# Reading an antibody interface on an ASCH domain

A lysine reaches out from a strand of an ASCH domain-containing protein from Levilactobacillus, and both chains of an antibody Fv meet it with acidic side chains. The site also offers a loop of leucine and alanines, a basic helix, and a helical threonine and isoleucine. Every structure and outcome here is computed, and none has been checked by experiment.

Target: MTTTQMKLAADQFDLMAAGTKTIEIRLHDPKRQAIQVGDTIRFVNLANASQVLDKPVRGYRLFPTFAALYQAYSPVSVGSQPTDSVAQMVQATYTIYTPEQERRWGVMAIEV

Starting design: VH: QITLKESGPTLVKPTQTLTLTCTVSGFSLTTFDVHWIRQPPGKALEWLGVIFKEGSKDYNAAFMSRLTITKDNSKNQVVLTMNNMDPVDTATYYCARLSLAYDGFDYWGQGTLVTVSS VL: DIQMTQSPSSLSASVGDRVTITCKASQDIDSELAWYQQKPGKAPKLLIYDALTRYTGVPDRFSGSGYGTDFTFTISSLQPEDIATYFCQQNNLPPSTFGQGTKLEIK

Predicted structure:
Amino acid sequence: MTTTQMKLAADQFDLMAAGTKTIEIRLHDPKRQAIQVGDTIRFVNLANASQVLDKPVRGYRLFPTFAALYQAYSPVSVGSQPTDSVAQMVQATYTIYTPEQERRWGVMAIEV
Amino acid sequence: QITLKESGPTLVKPTQTLTLTCTVSGFSLTTFDVHWIRQPPGKALEWLGVIFKEGSKDYNAAFMSRLTITKDNSKNQVVLTMNNMDPVDTATYYCARLSLAYDGFDYWGQGTLVTVSS
Amino acid sequence: DIQMTQSPSSLSASVGDRVTITCKASQDIDSELAWYQQKPGKAPKLLIYDALTRYTGVPDRFSGSGYGTDFTFTISSLQPEDIATYFCQQNNLPPSTFGQGTKLEIK
Repeated sequence: MTTTQMKLAADQFDLMAAGTKTIEIRLHDPKRQAIQVGDTIRFVNLANASQVLDKPVRGYRLFPTFAALYQAYSPVSVGSQPTDSVAQMVQATYTIYTPEQERRWGVMAIEV
Repeated sequence: QITLKESGPTLVKPTQTLTLTCTVSGFSLTTFDVHWIRQPPGKALEWLGVIFKEGSKDYNAAFMSRLTITKDNSKNQVVLTMNNMDPVDTATYYCARLSLAYDGFDYWGQGTLVTVSS
Repeated sequence: DIQMTQSPSSLSASVGDRVTITCKASQDIDSELAWYQQKPGKAPKLLIYDALTRYTGVPDRFSGSGYGTDFTFTISSLQPEDIATYFCQQNNLPPSTFGQGTKLEIK
């Protein structure tokens, strides 16, 4: 059992602290490949490094694309608005990640 | 195409105020944080501060008494203001975008050399 | 602040050589370390993030390893275009801090 530190934007941190966001989404790159069920993720608020939130990894799911992931979870659970469509969430995600990274690594939904 | 570009004076006299503008393209300042980082000649890079997408700021304690970072989202501009410049502040000044995905600076401006001398 | 100590400060090697650069953090930074390449007069380029993961488009001869305080950057087979200064950066605890750099030359 290990602790892995990951950063969240302030709005996503607040949603996770409130318990409405229960799914964290990342590329399945080498750091995320090391995550196991039962590990702890220490989420750090990017806008305030003194704010941390420890969450157990309850499970995870792997997807070939962000679109497939967003089809499997409610928008609220991933930290989006209830009315956000899959297409909207994918488009927003591509401002952060590229389709090339998505193809190279795949996508990980971390259930916390 | 994602770009950042620094502009402003290249020569400043001691005690004067430096103002640099970072103009961004290819991403929104409402979506990404922008950092200021400088490199004195022949020395390590120094992190100065950040303006977050929601408008809050964080400054390196070593500079916070004379440093201000502001932005205008509609103009795609981030502005660094540093008061009371000294010859030791001579450096190349960069603006850069931090990627949460990489926990690193994936895009940098080309930098602008600012010389502080009499 | 977290201090990053990098060694060597300069290095001369032949094309095809294996090159190794080290970076030591003054306290545990987990895996929150990046490696950059900087050519003269240019901005840094991100090569490695999270200690070991290559950034998009980075050739596979570049690699990173380490966890905690001791980190290593490796070029498995040096190429002429790899002439640059290389440096590490921690992003575990603000302020973000950088190694002083290793100037790499081809002999």

Antibody residues carry H: for the heavy chain or L: for the light chain, and are numbered sequentially along each chain shown. Target residues, such as that lysine, K7, have no prefix. Each trial edits the working design, the best variant so far, and is compared with it.

## CDR-H2 and the neighbouring aromatics

Trial 1 combines H:F52→L in CDR-H2 with L:D30→E in CDR-L1, and is predicted to diminish binding. Beforehand, H:F52 rests against L46 and A47 in a target loop, and L:D30 hydrogen-bonds to the backbone of Q5. The variant cannot be placed reliably, so its contacts are unknown, and neither edit can be blamed alone.

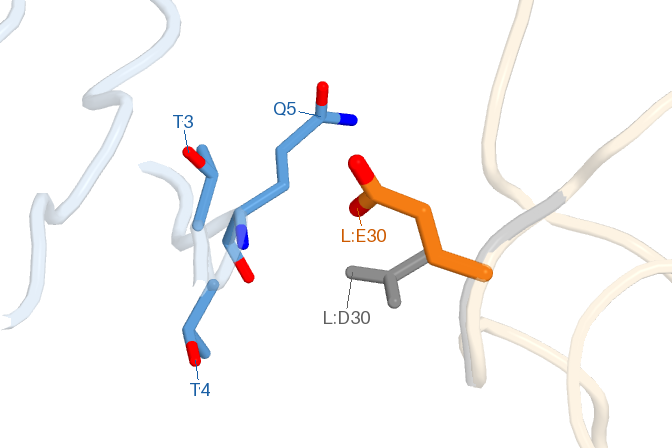
L:D30→E overlaid on the earlier pose, with the old side chain gray, the new one orange, and target residues T3, T4 and Q5 blue. The close-ups each come from a single predicted structure, whose polar contacts are dashed; the description keeps to bonds found in a majority of the models.

Trial 2 makes H:F52→W, which is predicted to boost binding. Tryptophan lies against the same L46 and A47 as phenylalanine does, and its broader ring plausibly covers more of their nonpolar surface. H:W52 enters the working design.

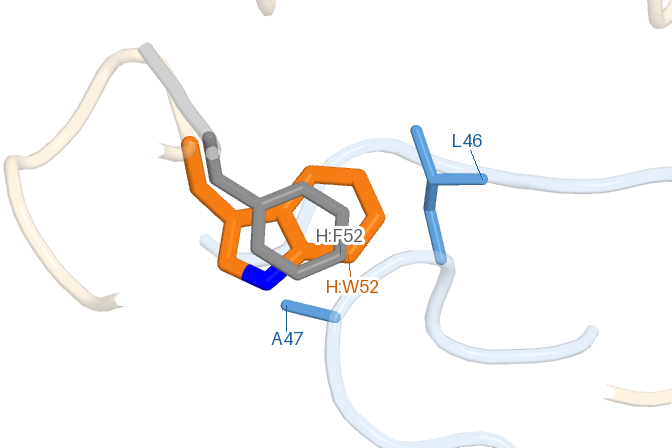
H:F52→W beside target residues L46 and A47.

In trial 3, H:Y102→T in CDR-H3 is expected to give a much weaker binder. The tyrosine leans on Q101, in a target helix, and hydrogen-bonds to it. With threonine, no dependable complex emerges. Threonine keeps a hydroxyl, but probably holds it too near the backbone to match the ring's reach.

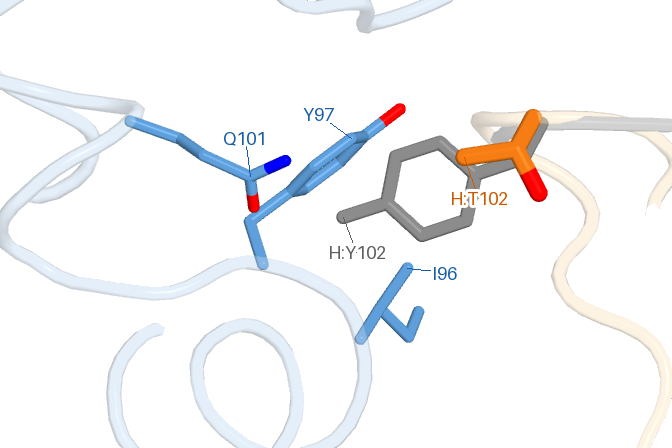
H:Y102→T overlaid on the earlier pose, with target residues I96, Y97 and Q101.

Trial 4 tries H:W52→I, and predicted binding falls sharply. The ring that covers L46 and A47 is gone, and the antibody's position becomes uncertain. Isoleucine is also hydrophobic, which suggests that this patch favors a broad, flat face over a branched side chain.

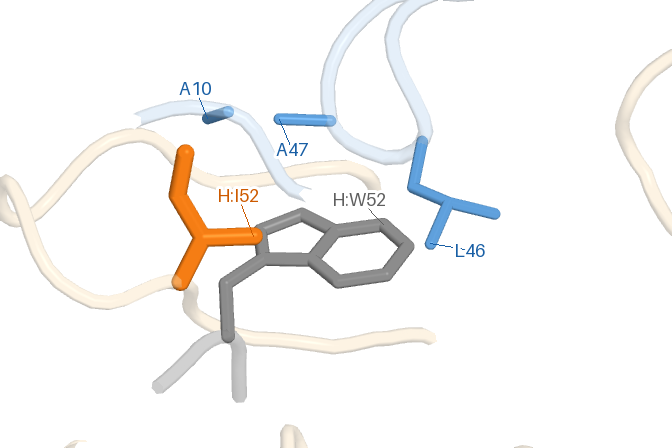
H:W52→I with target residues A10, L46 and A47.

## CDR-H1 and the T95–I96 patch

Trial 5 pairs H:F32→Y in CDR-H1 with H:W52→F, and the result is expected to be a far weaker binder. In the working design, H:F32 sits against T95 and I96 while H:W52 covers L46 and A47. The variant has no trustworthy placement. Restoring H:F52 undoes trial 2, so the whole loss cannot be assigned to the new tyrosine.

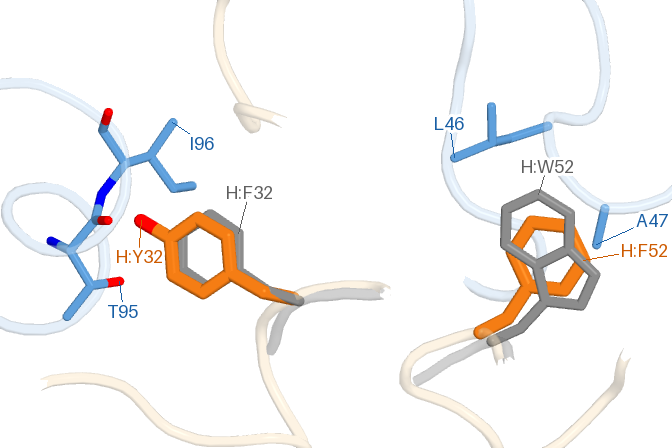
H:W52→F and H:F32→Y overlaid on the earlier pose, with target residues L46, A47, T95 and I96.

Trial 6 puts H:T31→S alongside H:F32→Y, and is predicted to diminish binding greatly. Before the edits, H:T31 only grazes T95, while H:F32 lies on T95 and I96. Afterwards, the contacts cannot be read with confidence. The tyrosine shared with trial 5 may push a hydroxyl into a spot better suited to a bare ring, although it is never tested alone.

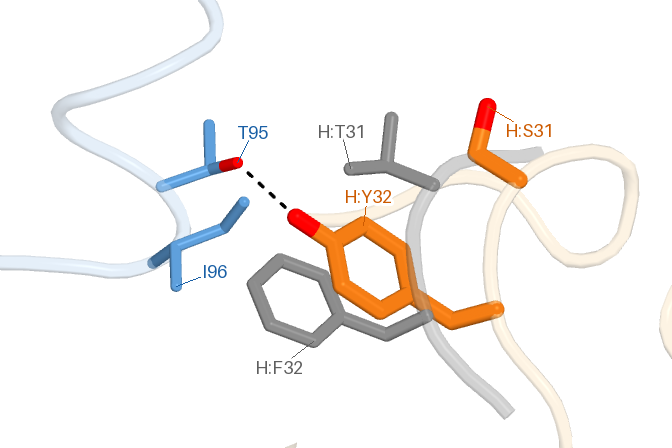
H:F32→Y and H:T31→S with target residues T95 and I96.

## The third loops and the target's polar residues

Trial 7 brings together H:L98→F in CDR-H3 and L:S96→Y in CDR-L3, a pair predicted to boost binding. H:L98 rests on L46, whereas the phenylalanine only brushes it. L:S96 has no consistent target contact, and the tyrosine lightly touches K7 and L46.

Nearby, H:L100 now presses against K7, and L:N91 gains a further hydrogen bond to it. The larger rings may settle both loops around the lysine, though their separate contributions are unknown. Both edits are carried forward.

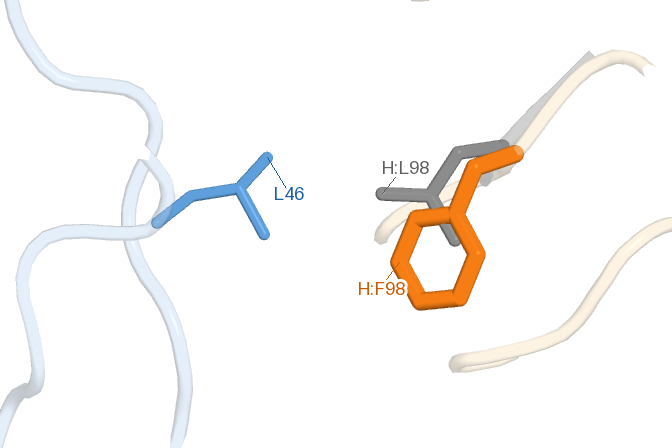
H:L98→F beside target residue L46.

With L:N92→E in CDR-L3, trial 8 is expected to yield a weaker binder. The asparagine hardly reaches Q5, while the glutamate hydrogen-bonds to it. However, L:E32 loses its own hydrogen bond to Q5 and gains a salt bridge with K31. The glutamates may be competing for Q5: a new contact can come at the cost of an existing one.

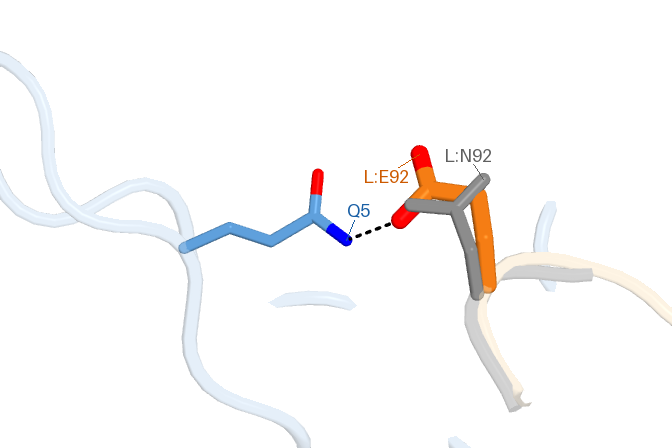
L:N92→E beside target residue Q5.

Trial 9 makes H:D58→T in CDR-H2 and L:D50→G in CDR-L2, which together are predicted to diminish binding. Either residue at H:58 just skims A47. L:D50 lies against K31 and forms salt bridges with K31 and R32, all of which glycine gives up. That loss is the likelier cause, even though glycine also removes a like charge near D29, but the paired edits leave this unproven.

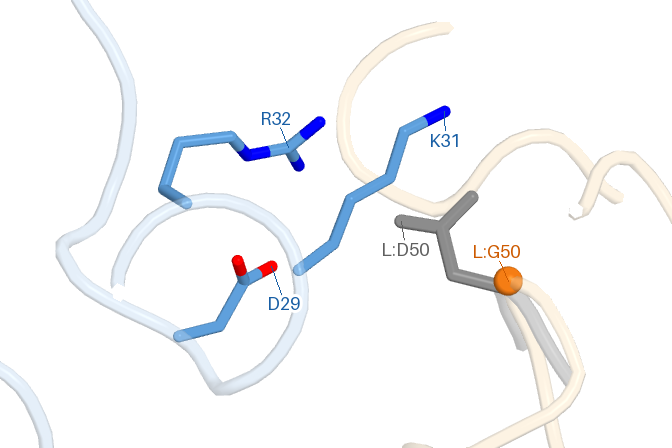
L:D50→G with target residues D29, K31 and R32.

In trial 10, H:D103→L in CDR-H3 is predicted to diminish binding severely. The aspartate forms a salt bridge with K7, and the leucine variant finds no convincing fit. Leucine has a similar branched shape but no charge, so it probably leaves the lysine's positive tip less well compensated.

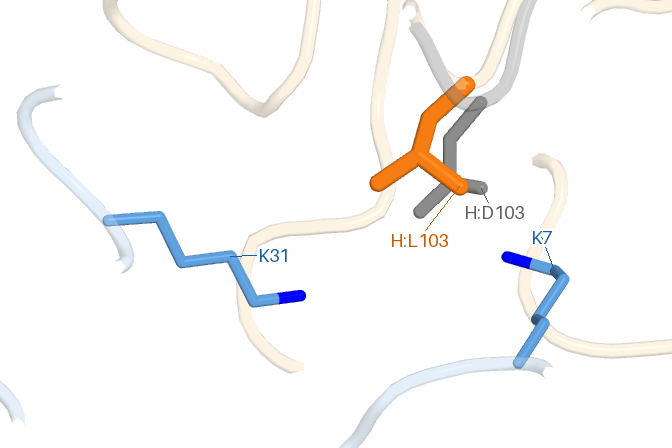
H:D103→L overlaid on the earlier pose, with target residues K7 and K31.

## The nonpolar surface around L46

Trial 11 introduces H:L100→Y in CDR-H3, and a much weaker binder is expected. The leucine nestles among K7, L8, A9 and L46, while the tyrosine variant cannot be positioned with confidence. A rigid ring ending in a hydroxyl may suit neither the shape nor the chemistry of that spot.

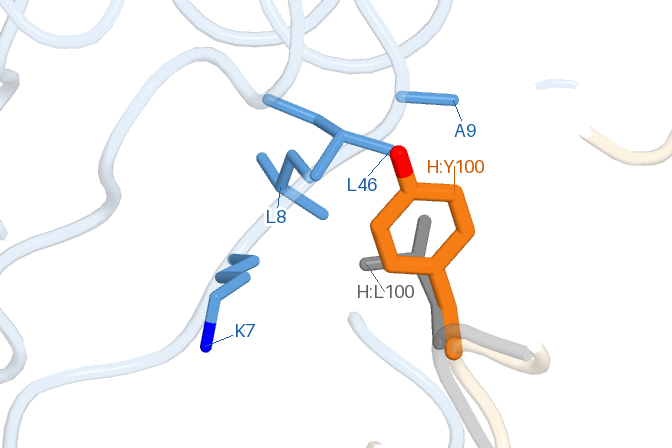
H:L100→Y overlaid on the earlier pose, with target residues K7, L8, A9 and L46.

Trial 12 applies H:W52→I, now with H:F98 and L:Y96 present, and is again predicted to diminish binding greatly. Without tryptophan against L46 and A47, no reliable arrangement appears. The added aromatics elsewhere do not seem to substitute for this one.

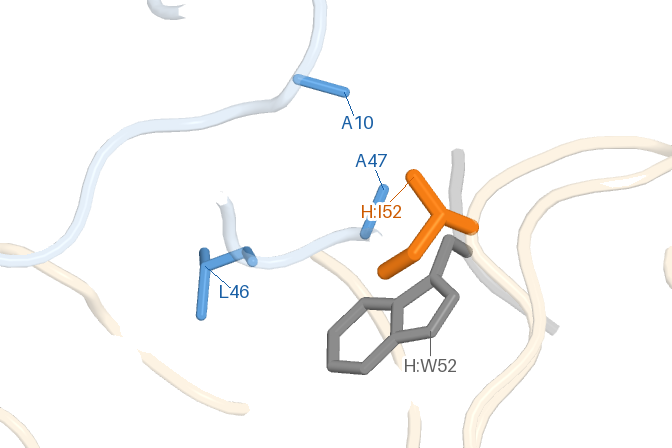
H:W52→I near target residues A10, L46 and A47.

## CDR-L1 and CDR-L3

Trial 13 makes L:D30→S in CDR-L1, and is expected to give a stronger binder. By this stage the aspartate only brushes T3, Q5 and K31, and serine keeps just a faint touch on Q5. Shedding a charge near L:E32 might help, but these light contacts do not explain the gain. L:S30 joins the working design.

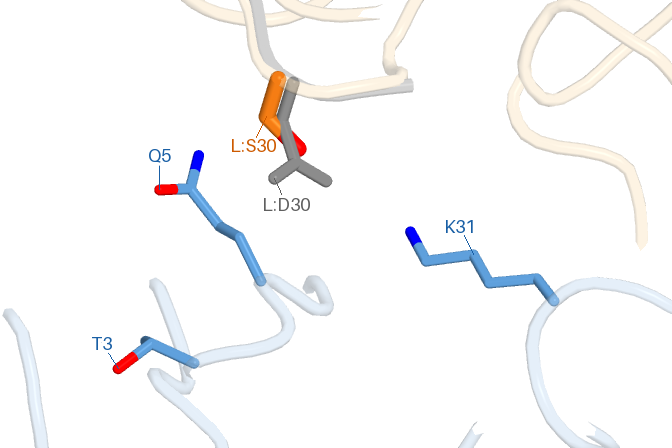
L:D30→S with target residues T3, Q5 and K31.

For trial 14, the edit is L:P94→I in CDR-L3, and predicted binding drops steeply. The proline makes only glancing contact with A49, yet replacing it leaves the complex poorly defined. Since proline restricts the backbone, its job may be to hold the loop in shape.

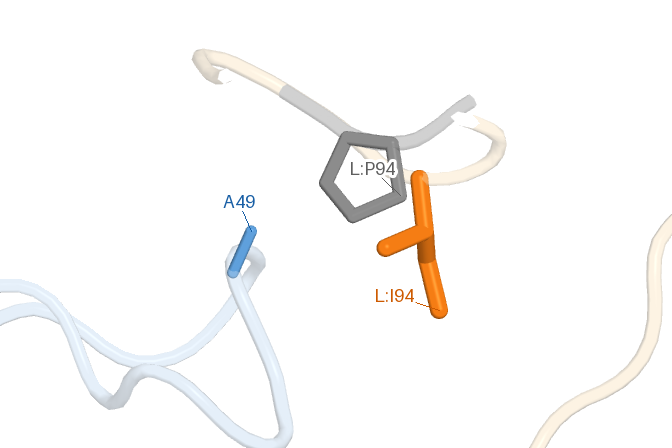
L:P94→I beside target residue A49.

Trial 15 tests L:N91→I in the same loop, and leaves predicted binding about the same. Isoleucine keeps the backbone hydrogen bond to K7 but loses asparagine's side-chain hydrogen bond and packing there. Meanwhile, H:F98 settles onto L46, perhaps offsetting the loss. The working design keeps L:N91.

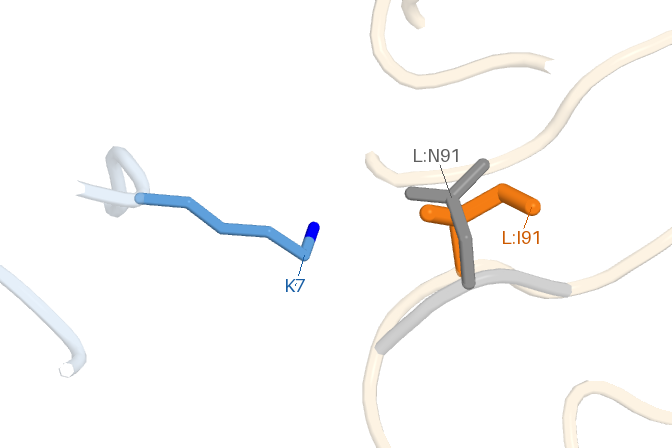
L:N91→I beside target residue K7.

## CDR-H3 between K7 and I96

In trial 16, H:L100→W is predicted to diminish binding. Leucine contacts K7, A9 and L46, whereas tryptophan keeps L46 and trades the others for I96. Elsewhere, H:R97 and H:Y102 gain hydrogen bonds to the backbones of T95 and I96 respectively, and H:F98 closes onto L46.

These additions apparently cannot replace leucine's fit against K7 and A9. Tryptophan costs less than the smaller tyrosine does in trial 11, so bulk alone is unlikely to explain this position.

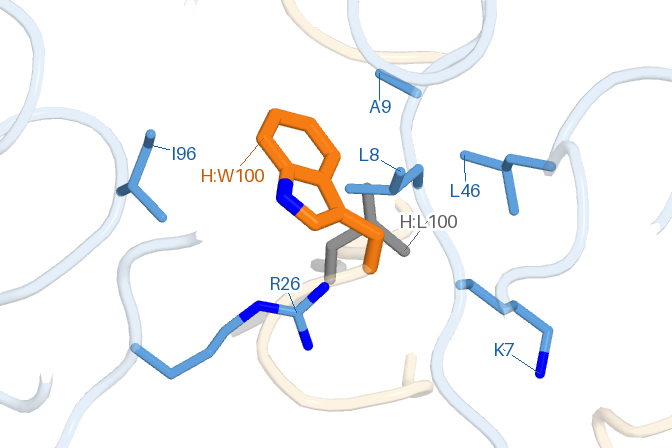
H:L100→W with target residues K7, L8, A9, R26, L46 and I96.

## The whole interface

The best design of the series comes from trial 13. It carries H:F52→W, H:L98→F, L:D30→S and L:S96→Y, and is expected to be a far stronger binder than the start, with a confidently modelled interface.

Final design: VH: QITLKESGPTLVKPTQTLTLTCTVSGFSLTTFDVHWIRQPPGKALEWLGVIWKEGSKDYNAAFMSRLTITKDNSKNQVVLTMNNMDPVDTATYYCARFSLAYDGFDYWGQGTLVTVSS VL: DIQMTQSPSSLSASVGDRVTITCKASQDISSELAWYQQKPGKAPKLLIYDALTRYTGVPDRFSGSGYGTDFTFTISSLQPEDIATYFCQQNNLPPYTFGQGTKLEIK

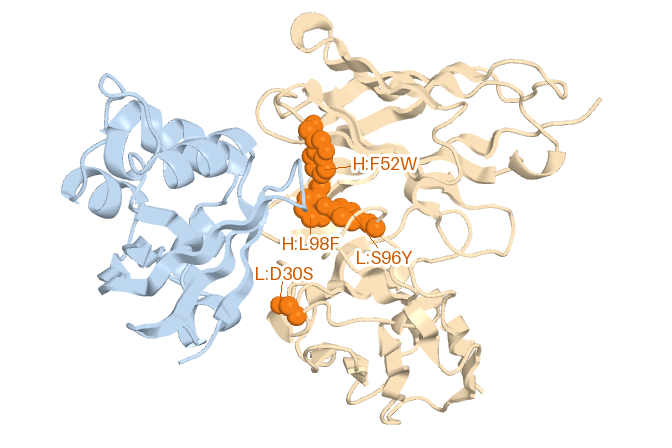
The whole final complex, with the target pale blue, the binder pale orange, and side chains that differ from the start as orange spheres.

The predictions favor a binder that surrounds K7 with both charge and nonpolar packing. H:D103 and L:E32 supply the acids, H:L100 fits against K7, A9 and L46, and L:N91 adds a backbone hydrogen bond that survives a change to isoleucine. On the basic helix, an acid at L:50 appears useful for pairing with K31 and R32.

They also favor a broad aromatic at H:52 over L46 and A47, with tryptophan the best tried. Phenylalanine at H:32 against T95 and I96, tyrosine at H:102 and proline at L:94 look worth keeping, as do H:F98 with L:Y96 and a small, neutral serine at L:30.

The edits to avoid, by the same predictions, are those that remove the acid at H:103, shrink the rings at H:52 or H:102, put tyrosine or tryptophan at H:100, or add a glutamate at L:92 beside Q5.